Designing a minibinder against serine acetyltransferase

A phenylalanine on a beta strand offers its aromatic ring at this site on serine acetyltransferase from Bacillaceae. With it come valines, a proline, a histidine and lysines, making a surface that is part greasy and part polar.

The target sequence is: MLPELYYQRLLRKSEYLKSQGKKSAFASKRYNWSLRKLKQVGSKLGFSIHPQSFGPGLKIPHYGSVTVNKKARIGKNCEIHSGVNIGAHKGVAPKIGNNVYIGPGAKIFGNVKIGNNVSIGANSVVTKDLPDNVTVVGVPAKIIKTNTKSQSRRGYDIVKERRQESMSES

We start from this helical binder of 63 residues: QSLQSFLYDLLQYDTMEERKKFLIEKGFFKGNISDEEVDAHMEFAAQKIGEGATYEEVKAYYQ

The predicted pose of the binder on its target:
């Protein structure tokens, strides 16, 4: 099993156990141990990601450093690559929409609202709001095109994405 | 001063001239600097954030 797939399973398990933790002392202890394991495995792979920071359908294609501030909130179907930092500035962290692609080495900092269906190019630095449906590159990040399709459609998450779309239509 | 906070503040300026002035005030450069040097500095700072470097470690490159 790929190490990044194992980490993603641990992350989702920790989220489940967090939802159960107030039901009993046993459930709370299971959550605490799962979080310790998540941090242990994460430190080996370079991941610092907190439960519930990401909506469903998170895809982490490769191991490597990925650091996400605990206050950051990212929507459904995010694809996040190695070398990415999502950080707070003065206690406020980014809020990021659905179907966002975050390329290798990208940095997203501060009180930033990023819309849906956004692609952030490799090594880009985002410190200002981005509207829906854009592709950005550079330092500072600049809009280079308008998107008409989902920016986060890769690998083993295609089935989840289609199921989520079917449920929304229901 | 964290390196992340430094880069964030630098990128809030709208013009390269403002960024140059800020970099000179912070002690990264002593005189005239080109737009290309500012761009290179911003890219270097972003790279060093990914490597876990501190503000002081990055500033030391310019001492």
């Amino acid at each position: 099993m790929l190490p990044e797939l194992y980490y993603q399973r641990l992350l989702r398990k920790s989220e489940y156990l967090k939802s159960q933790g107030k039901k009993s002392a046993f459930a709370s202890k299971r959550y605490n141990w799962s979080l310790r394991k998540l941090k242990q495995v994460g430190s080996k792979l370079g991941f610092s990601i907190h439960p519930q920071s990401f909506g469903p359908g998170l895809k982490i294609p490769h191991y490597g450093s990925v650091t996400v501030n605990k206050k950051a909130r990212i929507g459904k179907n995010c694809e996040i690559h190695s070398g990415v930092n999502i950080g707070a500035h003065k206690g406020v962290a980014p809020k990021i929409g659905n179907n966002v692609y975050i390329g290798p080495g990208a940095k997203i900092f501060g009180n930033v609202k990023i819309g849906n269906n956004v692609s952030i190019g490799a090594n880009s630095v985002v410190t200002k709001d981005l509207p829906d449906n854009v592709t950005v590159v550079g330092v500072p990040a600049k809009i280079i095109k308008t998107n008409t399709k989902s920016q986060s459609r890769r690998g083993y998450d295609i089935v989840k994405e289609r199921r989520q779309e079917s449920m929304s239509e229901s | 001063q964290s390196l992340q906070s430094f880069l964030y503040d630098l990128l809030q300026y709208d013009t390269m001239e403002e960024r140059k002035k800020f970099l000179i005030e912070k002690g990264f450069f002593k005189g005239n600097i080109s737009d290309e040097e500012v761009d290179a500095h911003m890219e270097f700072a972003a790279q060093k954030i990914g490597e876990g470097a501190t503000y002081e470690e990055v500033k030391a490159y310019y001492q």

All structures and mutation effects here come from computation, and none from experiment.

That phenylalanine is the target's F109, and the binder meets it with Q4 and Y8 from helix 1 and I49 from helix 3. The binder's L7, L11, M42 and E43 cover a hydrophobic patch made of target V125, V139 and P140. Binder Q12 hydrogen-bonds to target T127, and binder D14 forms a salt bridge with target K128. Every mutation below is in the binder and is made on the best design so far.

What do L7F and A46I do to binding? They are predicted to weaken it greatly. L7, on helix 1, rests against target V125, while A46, on helix 3, only grazes target K107 and V125. Both side chains grow near the same valine, so crowding is a plausible cause, but the variant cannot be placed reliably on the target and neither mutation can be blamed alone.

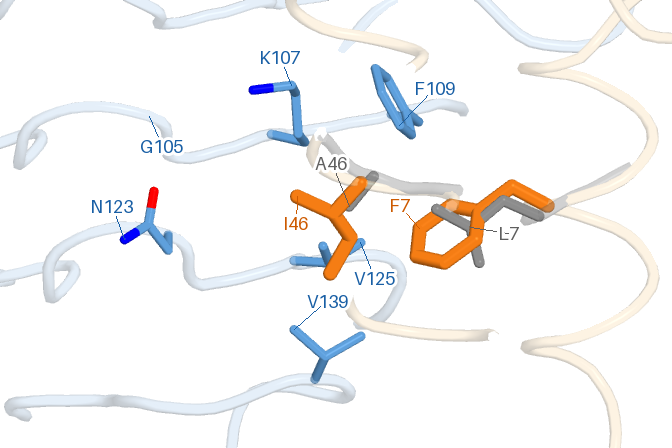
L7F and A46I are laid onto the earlier design's pose near target K107, F109, V125 and V139, with old side chains gray, new ones orange and target residues blue. Only one of the repeated predictions is pictured each time, with dashes for its possible hydrogen bonds; some don't hold up in repeat predictions, and the text doesn't count them.

Is the design with Q4F and R19F a gain or a loss for binding? Seemingly a large loss, as modelled. Q4 lies against target F109 and hydrogen-bonds to the backbone of target A88, and R19, on helix 2, just brushes target P140. No dependable bound arrangement emerges for the variant. A phenylalanine side chain cannot make glutamine's hydrogen bond, which may be part of the cost.

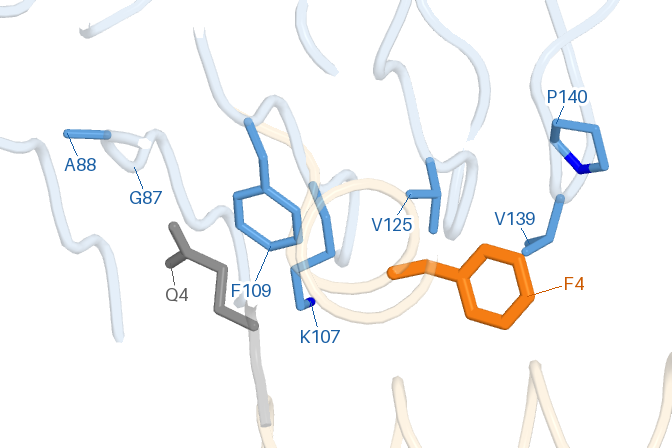
Q4F is overlaid on the earlier design's pose, with target A88, K107 and F109 among the residues drawn.

Is it true that Y8H and D9P would leave binding unaffected? No, predicted binding drops sharply. Y8 nestles against target H89, F109 and T127, whereas D9 hardly reaches H89. The new contacts are uncertain, but chemistry suggests two problems: histidine offers a smaller, more polar ring, and proline lacks the backbone hydrogen that helps hold a helix together.

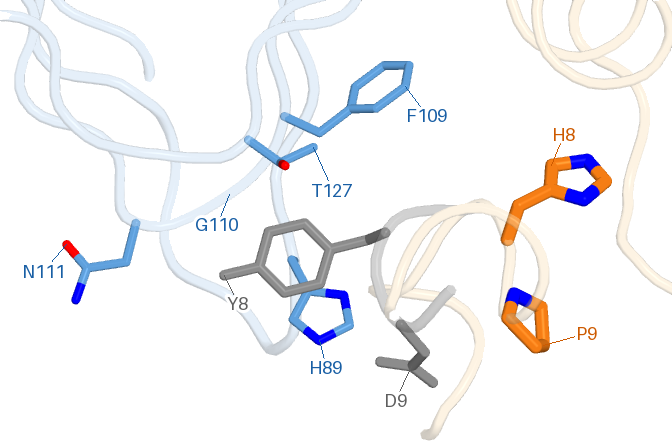
Y8H and D9P are placed on the earlier design's pose beside target H89, F109 and T127.

Judge the design with S5V and L11I: does binding drop? Yes, it is predicted to drop. S5 sits at the fringe of target H89, while L11 spans target V125, V139 and P140. Both replacements branch close to the backbone, which tends to suit helices less well, and isoleucine may not reproduce leucine's fit. This remains an inference, since the variant's position on the target is unresolved.

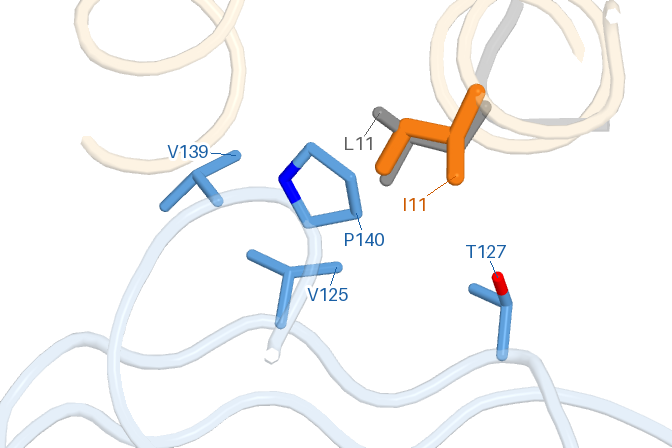
L11I is shown with target V125, T127, V139 and P140.

If we introduce Y8W and A46V, should we expect the binder to improve? No, expect a decline. Tryptophan puts a larger ring system where tyrosine meets target H89, F109 and T127, and valine adds bulk near target K107 and V125. Either could disturb the fit, but there is no trustworthy model of the complex to tell us which.

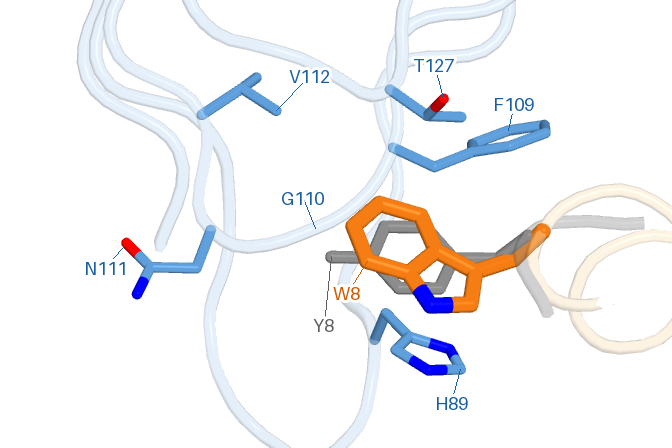
Y8W is shown with target H89, F109, G110 and T127.

What do Y8F and I49Y do to binding? Nothing notable; predicted binding holds steady. F8 keeps tyrosine's contacts with target H89, F109 and T127, suggesting that the ring matters more than its hydroxyl. Y49 still lies on target K107 and F109 and also reaches N85. Elsewhere, binder L7 trades target V125 for F109, binder M42 picks up target P140, and binder Q12 gains a hydrogen bond to the backbone of target T127. These shifts bring no net advantage, so we keep the starting design.

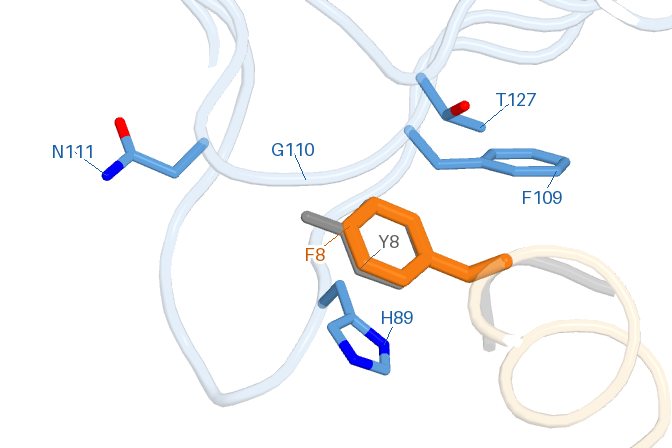
Y8F appears alongside target H89, F109 and T127.

Would you call S5G with I33V a gain or a loss for binding? A gain, by the prediction. G5 skims target H89 as serine did, and position 33, in a loop, has no lasting target contact before or after. Binder Q12 gains a hydrogen bond to the backbone of target T127, but that bond also appears in the previous design without an overall benefit, so it is a doubtful explanation. Both mutations are carried forward.

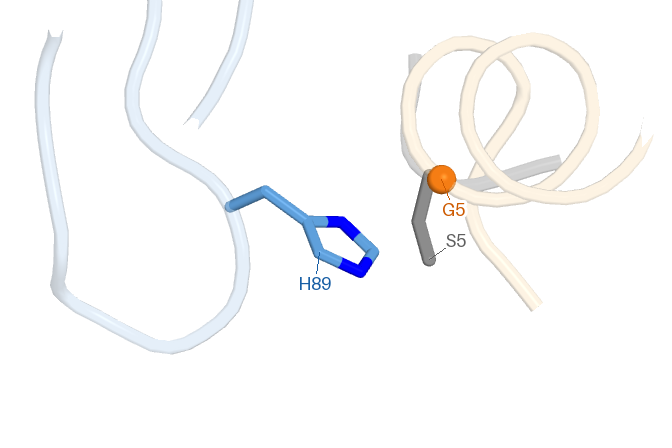
S5G is shown near target H89.

Is it true that L7Y would leave binding unaffected? No, binding is expected to fall steeply. Leucine sits against target V125, and with tyrosine in its place the binder has no clear placement. This mutation stands alone, so the loss belongs to position 7. Together with the earlier design containing L7F, it suggests that an aromatic ring fits poorly here.

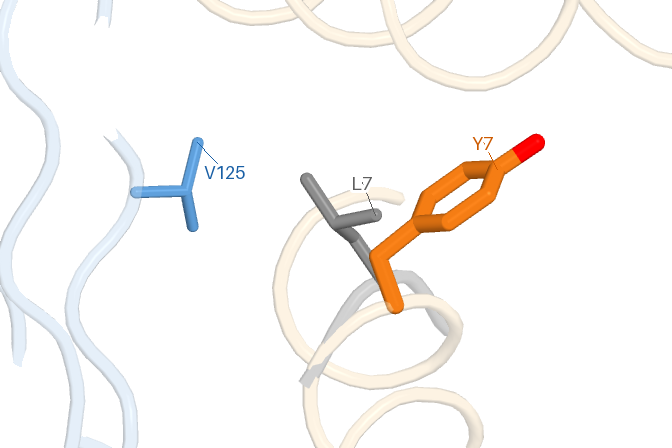
L7Y is superimposed on the earlier design's pose next to target V125.

Judge the F44H design: does binding drop? No, predicted binding climbs. Position 44 is on helix 3, and neither side chain keeps a contact with the target, so the interface does not explain the gain. A more polar residue might suit this part of the binder's own structure. F44H joins the best design so far.

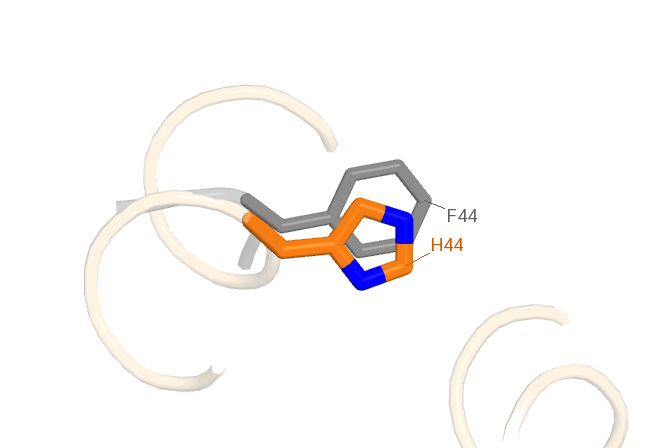
F44H is shown, with no target residue close enough to draw.

If we introduce Q47R and Y61E, should we expect the binder to improve? Yes, improvement is expected. Position 47 on helix 3 and position 61 on helix 4 both become charged, yet neither engages the target consistently in either form. The contacts offer no reason for the gain, and the credit cannot be divided. We keep both.

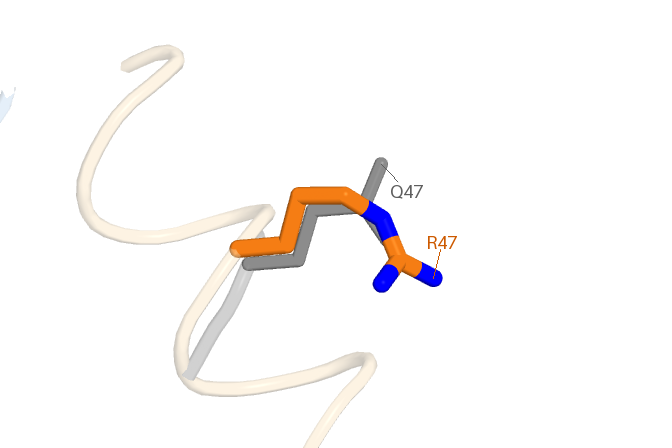
Q47R is shown, with no target residue within drawing range.

What do Y13H and E43K do to binding? They strengthen it in the prediction. Y13, in a loop, makes glancing contact with target K128, which H13 does not maintain. K43 leans on target V139 as glutamate did, probably through the hydrocarbon stretch that both side chains have. That contact survives a reversal of charge, but it does not account for the improvement. The pair is carried forward.

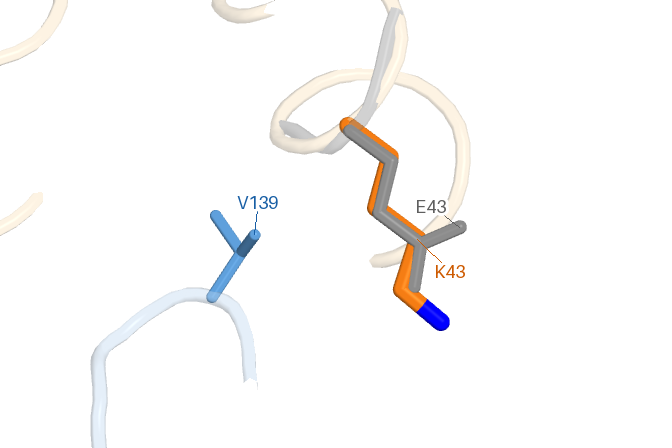
E43K is shown against target V139.

Is the design with Y8R and D9I a gain or a loss for binding? A heavy loss, as computed. In the best design so far, Y8 touches target H89, F109, G110 and T127. Arginine retains all but G110 and adds a hydrogen bond to the F109 backbone. I9 gives up aspartate's faint contact with target H89, while binder L11 picks up target V139. A flexible, charged chain may be a poor substitute for a flat ring even with an extra hydrogen bond, although D9I may share the blame.

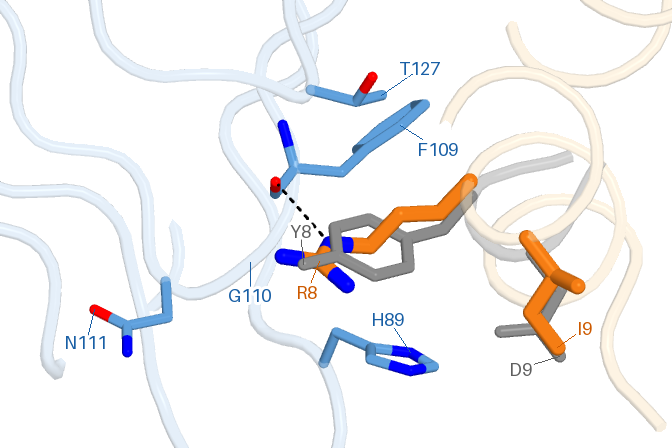
Y8R and D9I are shown with target H89, F109, G110 and T127.

Is it true that D9E and S34T would leave binding unaffected? Yes, predicted binding is essentially unchanged. The longer glutamate settles against target H89, which aspartate scarcely reaches, and loop position 34 remains without a regular target partner. A closer contact evidently need not make a better design, and neither mutation is kept.

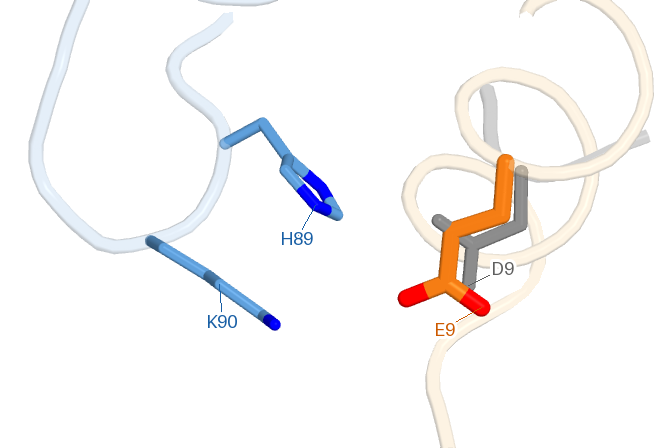
D9E is shown beside target H89 and K90.

Judge the design with F28I and S34T: does binding drop? No, it is predicted to hold steady. Both positions lie in loops and form no persistent contact with the target, with either the old side chains or the new. That fits a neutral result, and the best design so far stands.

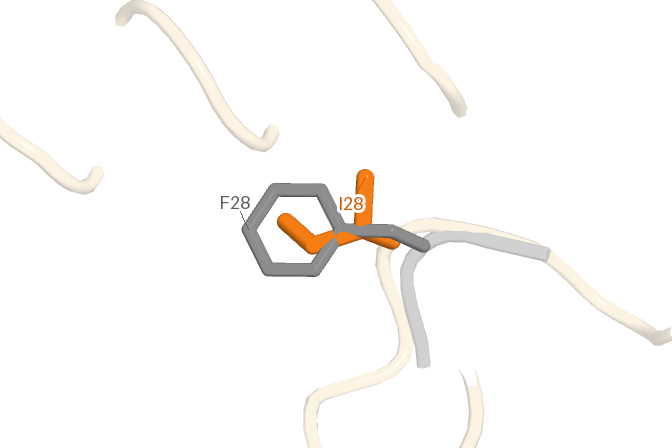
F28I is shown, with no target residue near enough to appear.

If we introduce Q4E and A46S, should we expect the binder to improve? No, expect a decline. E4 stays against target F109 but loses the hydrogen bond to the backbone of target A88. Glutamine's amide can donate a hydrogen to a backbone carbonyl and charged glutamate cannot, which offers a likely reason. S46 remains at the edge of target K107 and V125, though it may also contribute. A new hydrogen bond from binder D9 to target H89 does not make up the difference.

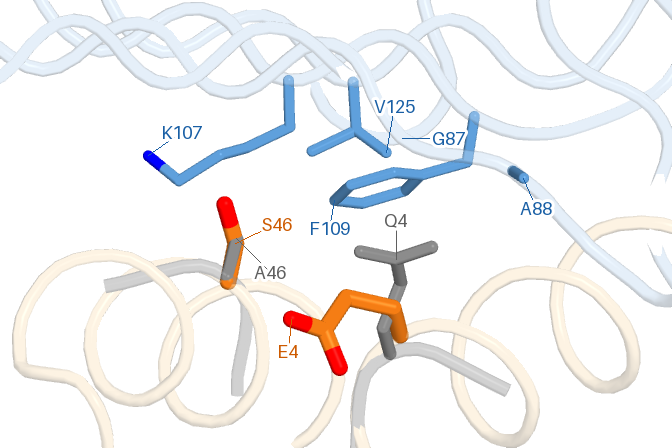
Q4E and A46S are shown with target A88, K107, F109 and V125.

What do Q4L and L11V do to binding? They are predicted to weaken it severely. L4 touches target F109 and now H89, but cannot make the hydrogen bond to A88. L11 by this stage covers target V125, T127 and P140, and the shorter valine no longer reaches P140. Binder Y8 also slips off target G110, while binder Q12 comes against target K128. The lost bond and the shorter reach could both matter.

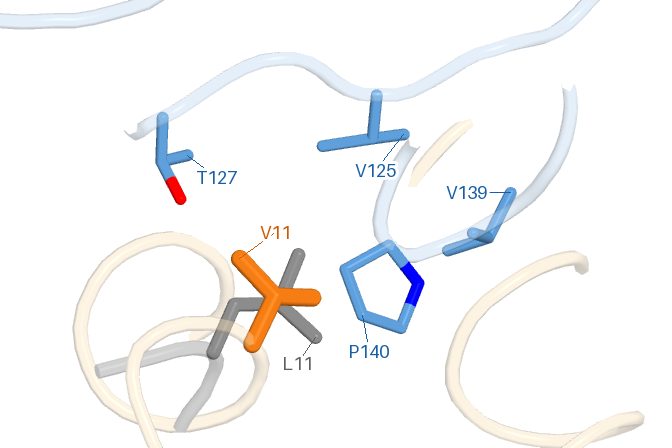
L11V is shown with target V125, T127, V139 and P140.

The best design overall is the one that adds Y13H and E43K to S5G, I33V, F44H, Q47R and Y61E. It is predicted to bind far better than the start, and its interface is modelled with confidence.

Its sequence is: QSLQGFLYDLLQHDTMEERKKFLIEKGFFKGNVSDEEVDAHMKHAARKIGEGATYEEVKAEYQ

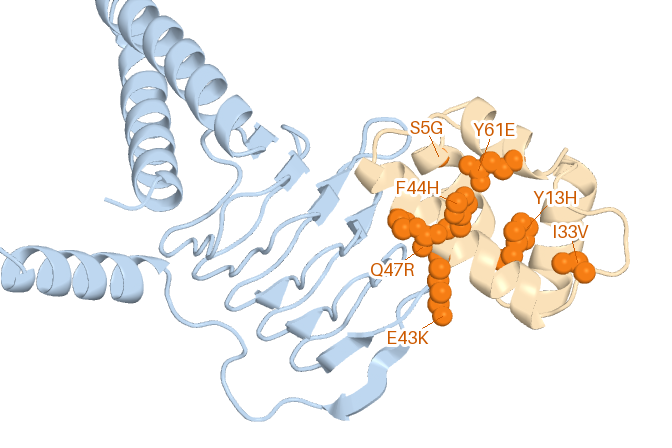
The whole final complex is shown with the target pale blue, the binder pale orange and the side chains that differ from the start as orange spheres.

So what does this target want from a binder? The predictions favor keeping the contact face of helix 1 intact. Position 4 suits glutamine, which both lies on target F109 and hydrogen-bonds to the backbone of target A88. Position 8 suits tyrosine, or apparently phenylalanine, against target H89, F109 and T127. Leucines at 7 and 11 cover target V125, with the latter extending to P140. Binder Q12 and D14 supply polar links to target T127 and K128, though neither is tested by mutation.

Further support comes from binder R19 on target P140, binder M42 on target V139 and P140, and binder K43 on target V139. Binder I49 covers target K107 and F109, where tyrosine also seems tolerated. The predicted gains come from the margins of the interface or beyond it, often with more polar residues and for reasons the contacts leave unclear.

Most losses involve paired mutations, so individual blame is tentative. With that caution, the predictions favor avoiding aromatic rings at 7, beta-branched residues at 11, added bulk at 46, proline within helix 1, histidine, tryptophan or arginine at 8, and any side chain at 4 that gives up the hydrogen bond to the target's backbone.